# Antibody Fv variants against a Clostridiaceae POU-specific domain-containing protein

Target, the POU-specific domain-containing protein or one domain of it: MLKTFYDPAVEQKGIEKGIEKGIEKGRKEGLLQGLEKLLGIKFSDTSYMSRIKKIEDEDTLNSLFEDVIKSNSIEEFKEKLKQRKLN

Starting Fv, with heavy and light chains each numbered sequentially: VH: QVQLQQSGAELAKPGASVNLSCKASGYTLTDSSIHWVKQRPGQGLEWIGYIYPKPNYESYNQQFKDKATLTADKSSSTAYMQLSRLTYEDSSVYYCARREDDDFDDDYEVQVWGTGTTVTVSS VL: DVLMTQIPLSLPVSLGDQASISCRSSQNLVDFDGNIYLEWYLQKPGQSPKLLIYKASNRASGVPDRFSGSGSGTDFTLKISRVEAEDLGVYYCFQTFNTPYTFGSGTKLEIK

The predicted pose of the binder on its target:
């Protein structure tokens, strides 16, 4: 006897989860690309992208945007980045 | 042992697109970036960009932003580069290279290059 | 973009000679911690490039100690203390400090 159960609510939740994951991935990639551009324009130094590109937390990436904007030097930005990595 | 296997030579007409592949063996894509480099016959090297598959991140040389699209399939350990709207200037050897990017606790691992894929654009 | 200027473009040598190749960048390649984002590659005829030197002075695994890199800031040098036939090819410097990453124009090391 086949016990396959099709539940429309389970299917709908699966679809919604797939869309949500797609939006999250797009936002994180966009934040990383924006950070690279901003660092290049502001400091002519994208070397810290080697570490930043590994960050998966969207809130951390958003805070890094603020850090770049508020930093007056690459040194100031580097110190803020260190505080986030080590902790 | 780490190896990058690139897809075979491509012959295409102007205006077409080609998709080049770069399959990693003996290592996973998730711990390194895959860079793509162009070399015209008898000429120097040009950096196209890289993809970092986890998280998915792409960086492009602006000169190639409308020419090249980089993707990766983590389940098959394969990176791809699509070249679009081909012209005769796109005839080149294209290399992929696995590169361990630097971090604060600096530990460079093996850097590996593929053997290259020749793309020839001809009428 | 960071311009990478290599001198000379062609370097004819006899086997056993010392060879010296210069690379200059249009901007500083050293970060605040002193890390240097300059690499040297050798491309032998018919082959893909291979890493020789990273961070300006560190030899990659398997690279003979007759290869040495030096320099900081914007001026970098690759030296080969005793050229061997297997050293023939084109040498490239490469920076990864600021995107787009850029290669030097290359130096062809050739016998004679």

All structures and binding outcomes were predicted by modelling, not measured.

## Heavy Asp101→Gln

Predicted affinity after heavy Asp101→Gln stood below that of the incumbent, the starting design. In CDR-H3, Asp101 had packed against target Ser50 and Lys53, forming a salt bridge with the lysine. Neutral glutamine could not supply that charge, a plausible cause, although the variant could not be placed reliably.

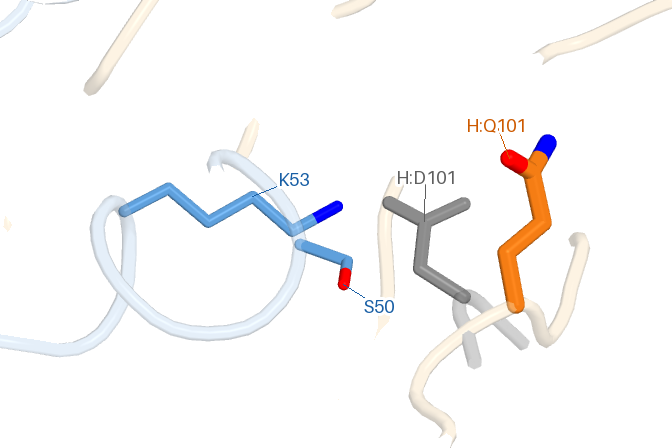
Heavy Asp101→Gln beside target Ser50 and Lys53, with the old side chain gray, the new one orange and target residues blue. Throughout, dashed lines are the polar contacts of just the one model drawn; the discussion ignores those that don't recur across predictions.

## Heavy Tyr57→His

Heavy Tyr57→His seemed to diminish modelled affinity sharply. This CDR-H2 tyrosine had rested against target Leu32, Gln33, Met49 and Lys53 and hydrogen-bonded to Glu36. The variant's placement was uncertain, but smaller, more polar histidine probably could neither fill the site nor reach the glutamate.

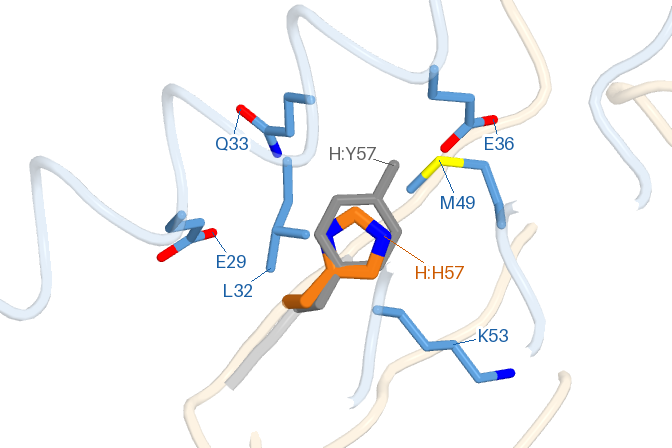
Heavy Tyr57→His laid onto the earlier pose, among target Leu32, Gln33, Glu36, Met49 and Lys53.

## Heavy Pro55→Asn

With heavy Pro55→Asn, predicted binding came out far stronger than for the incumbent. The CDR-H2 proline had packed against target Lys53, Lys54 and Glu56. Asparagine instead hydrogen-bonded to the Lys53 backbone, which proline cannot do, and this likely explained the gain. The variant became the incumbent.

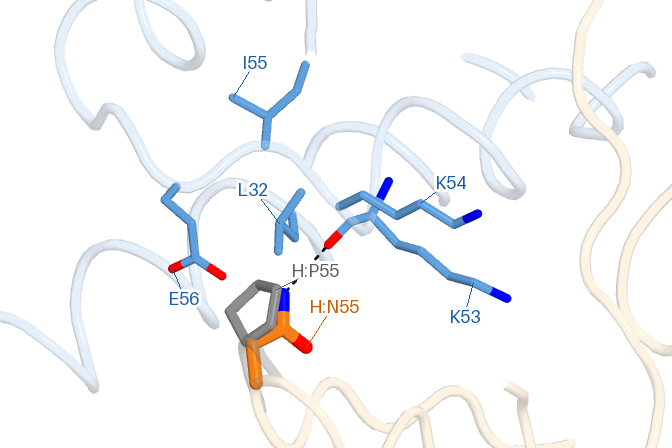
Heavy Pro55→Asn near target Lys53, Lys54 and Glu56.

## Heavy Asp106→Gly, light Phe97→Ile and Asn98→Leu

Against the incumbent, heavy Asp106→Gly with light Phe97→Ile and Asn98→Leu was predicted to give a far poorer binder. Heavy position 106 made no lasting contact either way. In CDR-L3, Phe97 had paired backbone to backbone with target Thr46 and Ser47, whereas Ile97 kept only a backbone hydrogen bond to Ser47. Light position 98 moved from target Ser44 to Asp45, and heavy Ser59 released target Glu36. No single edit could be blamed.

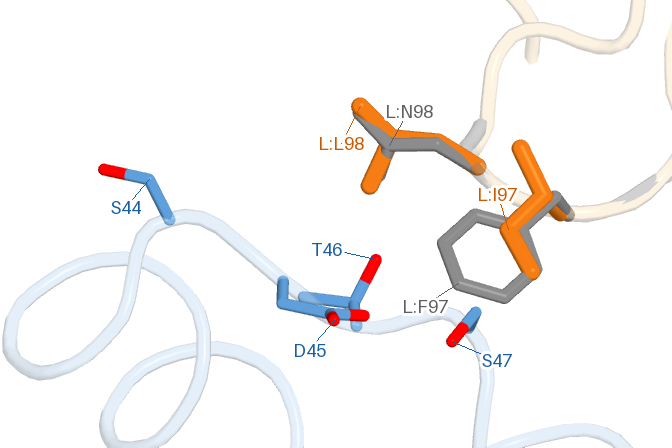
Light Phe97→Ile and Asn98→Leu along target Ser44 to Ser47, with the old binder laid onto the new pose.

## Heavy Arg99→Glu, light Phe97→Ile and Asn98→Leu

Carrying heavy Arg99→Glu with light Phe97→Ile and Asn98→Leu, the binder was expected to attach far less firmly. The pose shifted, leaving heavy Glu99 only grazing target Lys53 and the new light side chains scarcely reaching the target. The CDR-L3 backbone pairing and the heavy Ser59 bond to target Glu36 were again lost, which may have outweighed new contacts elsewhere.

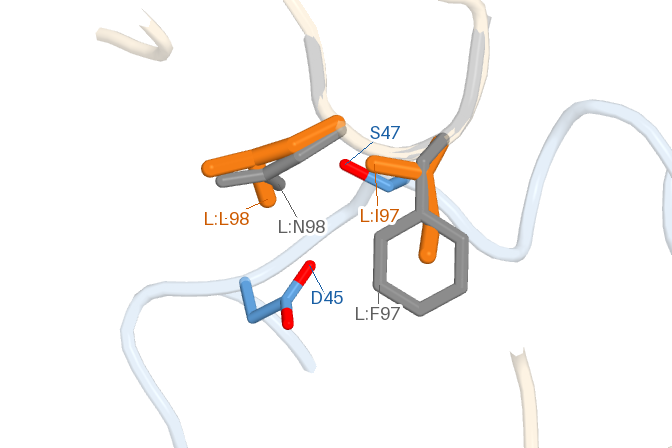
Light Phe97→Ile and Asn98→Leu near target Asp45 and Ser47, with the old binder laid onto the new pose.

## Light Tyr37→Trp and Phe97→Tyr

The light Tyr37→Trp and Phe97→Tyr variant showed far poorer predicted binding. In CDR-L1, Trp37 lay against target Ser47 as tyrosine had, while Tyr97 preserved the backbone pairing and added a hydrogen bond to target Asp45. These contacts did not explain the decline.

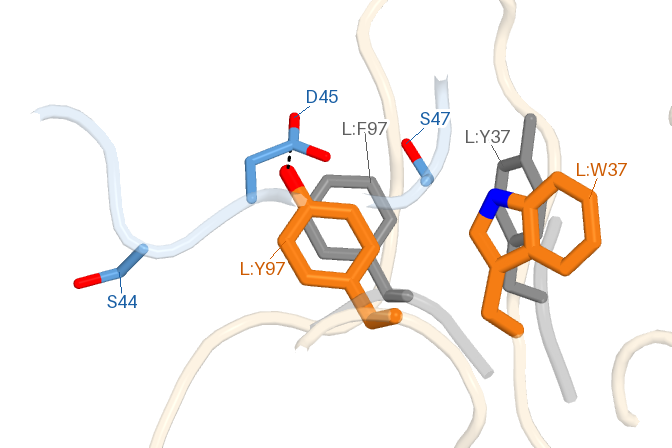
Light Tyr37→Trp and Phe97→Tyr near target Ser44, Asp45 and Ser47.

## Heavy Asn56→His, Phe104→Ile and Asp105→His

Predicted affinity after heavy Asn56→His, Phe104→Ile and Asp105→His stood roughly level with that of the incumbent, which was retained. His56 packed against target Lys25, which asparagine had only brushed, and position 105 stayed uninvolved. Phe104 had covered target Tyr48, Arg51, Leu81 and Lys82, but Ile104 just grazed Arg51, so that aromatic packing was apparently dispensable or compensated.

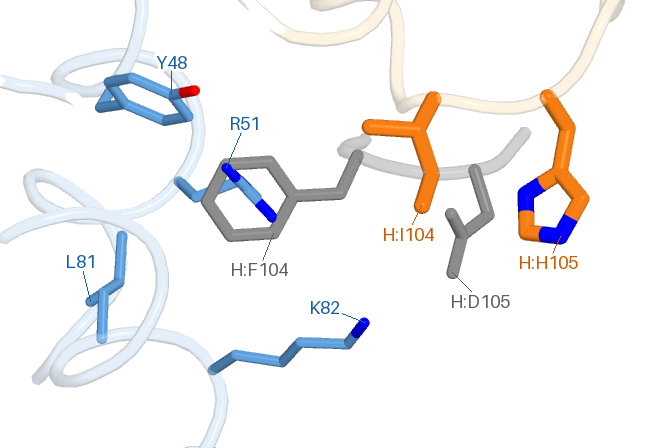
Heavy Phe104→Ile and Asp105→His with target Tyr48, Arg51, Leu81 and Lys82.

## Heavy Arg99→Glu, light Tyr37→Leu and Asn98→Leu

Together, heavy Arg99→Glu and light Tyr37→Leu and Asn98→Leu seemed to enhance modelled affinity. Arg99 in CDR-H3 had made no stable contact, whereas Glu99 took over the salt bridge to target Lys53 from heavy Asp101. Light Leu37 still met target Ser47, and light Leu98 extended its packing from target Ser44 to Asp45 and Thr46. Credit could not be divided, and all three edits entered the incumbent.

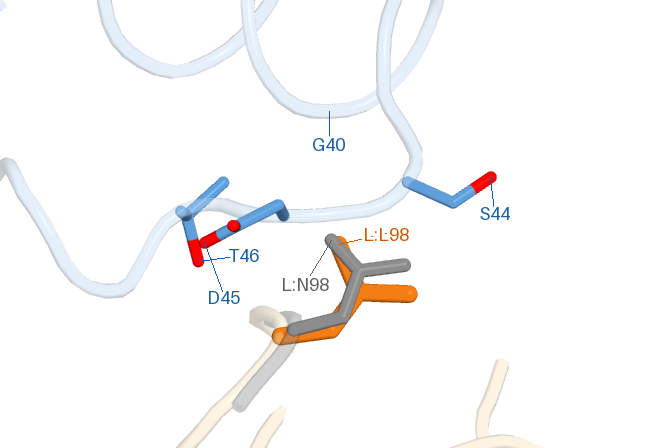
Light Asn98→Leu beside target Gly40, Ser44, Asp45 and Thr46.

## Light Phe32→Gly

With light Phe32→Gly, predicted binding came out about equal to that of the incumbent, which stayed. The CDR-L1 ring had packed against target Tyr48, Arg51 and Lys78. Glycine kept only the backbone hydrogen bond to Lys78, but light Asp33 gained a salt bridge to that lysine, perhaps offsetting the loss.

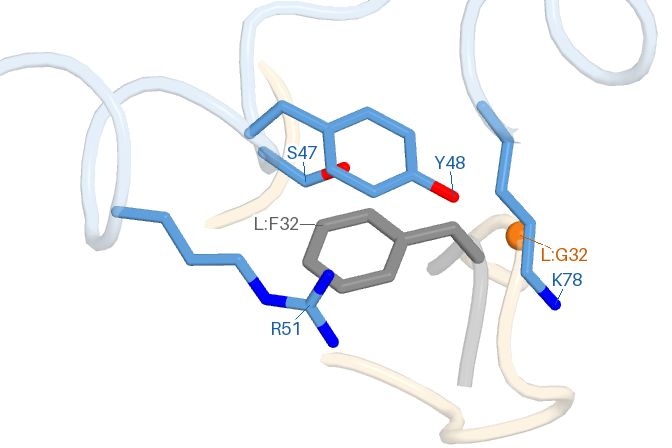
Light Phe32→Gly near target Tyr48, Arg51 and Lys78.

## Light Phe32→Ala, Phe97→Gly and Leu98→Asn

Against the incumbent, light Phe32→Ala, Phe97→Gly and Leu98→Asn were predicted to give a poorer binder. Ala32 nestled against target Tyr48, Ile74, Glu75 and Lys78. Gly97 retained the backbone pairing but no longer packed against target Asp45 or Ser47, and Asn98 touched only Ser44. Reduced CDR-L3 packing was a possible cause.

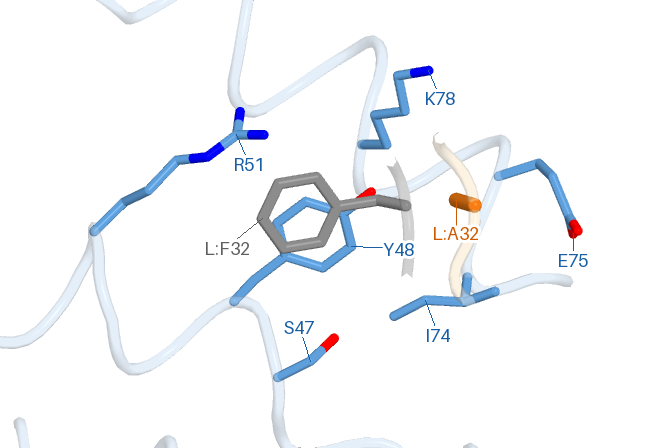
Light Phe32→Ala among target Tyr48, Ile74, Glu75 and Lys78.

## Light Phe32→Gly and Phe97→Ile

Carrying light Phe32→Gly and Phe97→Ile, the binder was expected to attach more firmly, and this variant became the incumbent. With the ring gone, the Gly32 backbone and light Asp33 hydrogen-bonded to target Tyr48, and light Asp31 packed against it. Ile97 packed against target Asp45 and, unlike in earlier variants, kept the backbone pairing with Thr46 and Ser47. Since Gly32 alone had been neutral, the gain appeared to need Ile97, alone or in combination.

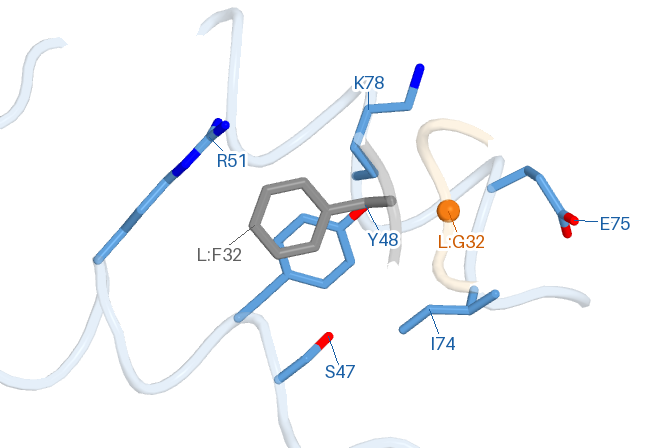
Light Phe32→Gly near target Tyr48, Arg51 and Lys78.

## Heavy Tyr52→Glu

The heavy Tyr52→Glu variant showed essentially unchanged predicted binding and was not adopted. Like the CDR-H2 tyrosine, glutamate packed against target Lys53 and Lys54, and it added a salt bridge to Lys54. The charge pair may simply have balanced the loss of the ring.

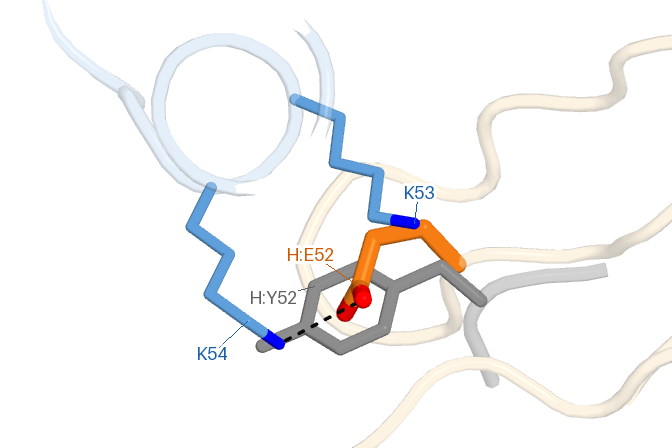
Heavy Tyr52→Glu against target Lys53 and Lys54.

## Heavy Glu99→Thr

Predicted affinity after heavy Glu99→Thr stood about level with that of the incumbent, which kept Glu99. Threonine made no lasting target contact, but heavy Asp101 resumed the salt bridge to target Lys53. Either acid apparently could serve that lysine.

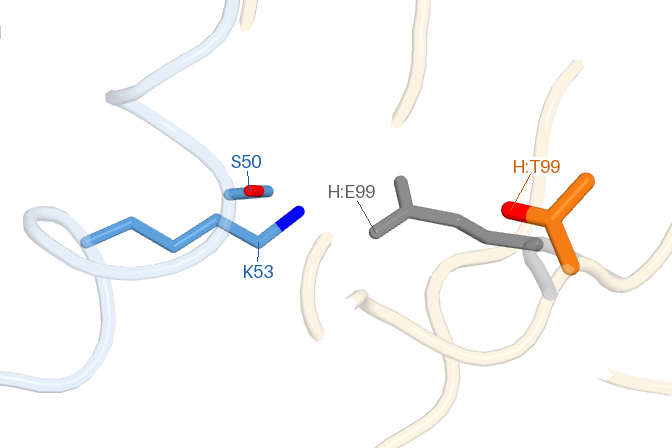
Heavy Glu99→Thr near target Ser50 and Lys53.

## Light Leu98→Asn

Light Leu98→Asn seemed to leave modelled affinity intact, and the incumbent kept leucine. Leu98 had packed against target Gly40 and Ser44, whereas asparagine met only Ser44. The extra hydrophobic contact evidently added little in this background.

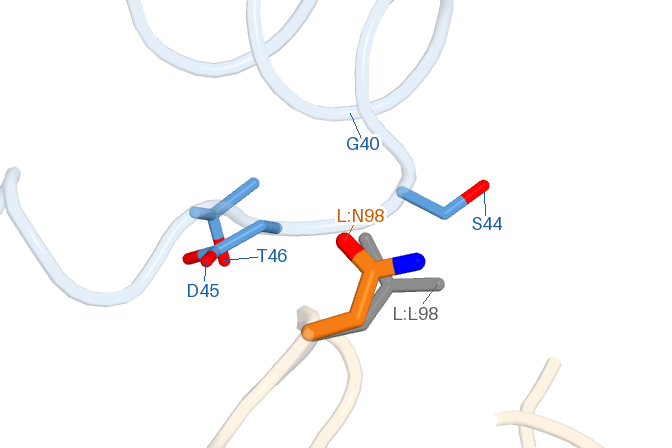
Light Leu98→Asn beside target Gly40 and Ser44.

## Heavy Tyr52→Ile and Asp101→Glu

With heavy Tyr52→Ile and Asp101→Glu, predicted binding came out weaker than for the incumbent. Ile52 kept contact with target Lys53 but lost Lys54. Where Asp101 had only brushed Lys54, Glu101 packed against it and took the Lys53 salt bridge from heavy Glu99. A merely transferred bridge perhaps could not repay the packing lost at position 52.

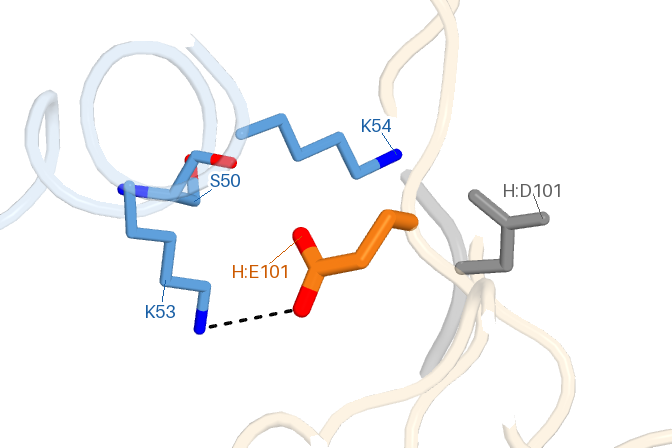
Heavy Asp101→Glu with target Ser50, Lys53 and Lys54.

## Heavy Tyr57→Phe and light Gly32→Leu

Against the incumbent, heavy Tyr57→Phe with light Gly32→Leu was predicted to give a poorer binder. Phe57 still packed against target Leu32, Gln33 and Met49 but lacked the hydroxyl that had bonded to Glu36. Light Leu32 packed against target Tyr48, Ile74 and Lys78, while light Asp31 and Asp33 lost their hold on Tyr48. Either loss could have been responsible.

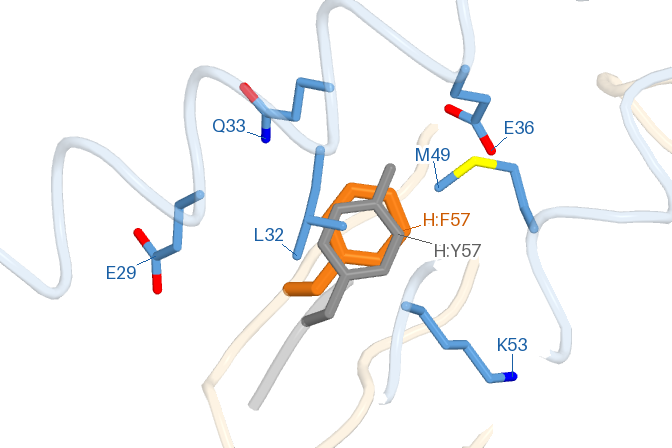
Heavy Tyr57→Phe among target Leu32, Gln33, Glu36, Met49 and Lys53.

## Final design and target preferences

The best design carried heavy Pro55→Asn and Arg99→Glu with light Phe32→Gly, Tyr37→Leu, Phe97→Ile and Asn98→Leu. Its interface was modelled confidently, and its predicted binding was far stronger than at the start.

Final sequence: VH: QVQLQQSGAELAKPGASVNLSCKASGYTLTDSSIHWVKQRPGQGLEWIGYIYPKNNYESYNQQFKDKATLTADKSSSTAYMQLSRLTYEDSSVYYCAREEDDDFDDDYEVQVWGTGTTVTVSS VL: DVLMTQIPLSLPVSLGDQASISCRSSQNLVDGDGNILLEWYLQKPGQSPKLLIYKASNRASGVPDRFSGSGSGTDFTLKISRVEAEDLGVYYCFQTILTPYTFGSGTKLEIK

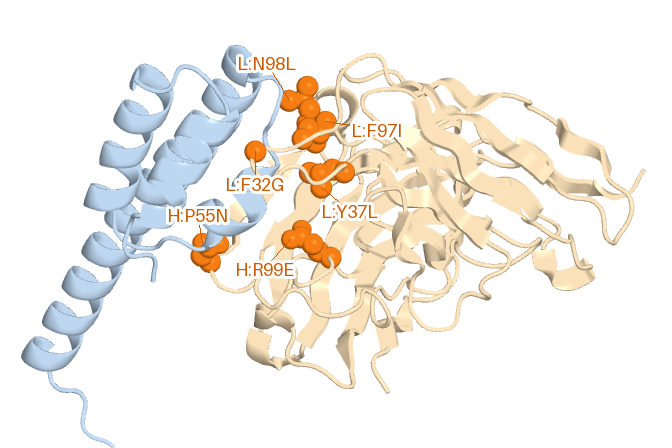
The final complex, with the target pale blue, the binder pale orange and side chains changed from the start as orange spheres.

On the heavy chain, the predictions favored tyrosine at 57, packed against target Leu32, Gln33 and Met49 and joining heavy Ser59 in hydrogen-bonding to Glu36. Around target Lys53, they favored asparagine at heavy 55 for the backbone, an acid at heavy 99 or 101 for the charge, and tyrosine or glutamate at heavy 52, reaching Lys54 as well.

On the light chain, they favored CDR-L3 backbone pairing with target Thr46 and Ser47, with a hydrophobic side chain at 97 against Asp45. Glycine at light 32, alongside Ile97, suited an arrangement in which light Asp33 engaged target Tyr48 and Lys78. Light 98 tolerated leucine or asparagine.

The predictions disfavored histidine at heavy 57, removing the only acid paired with target Lys53, and combinations that broke the CDR-L3 pairing or enlarged light 37 and 97 together.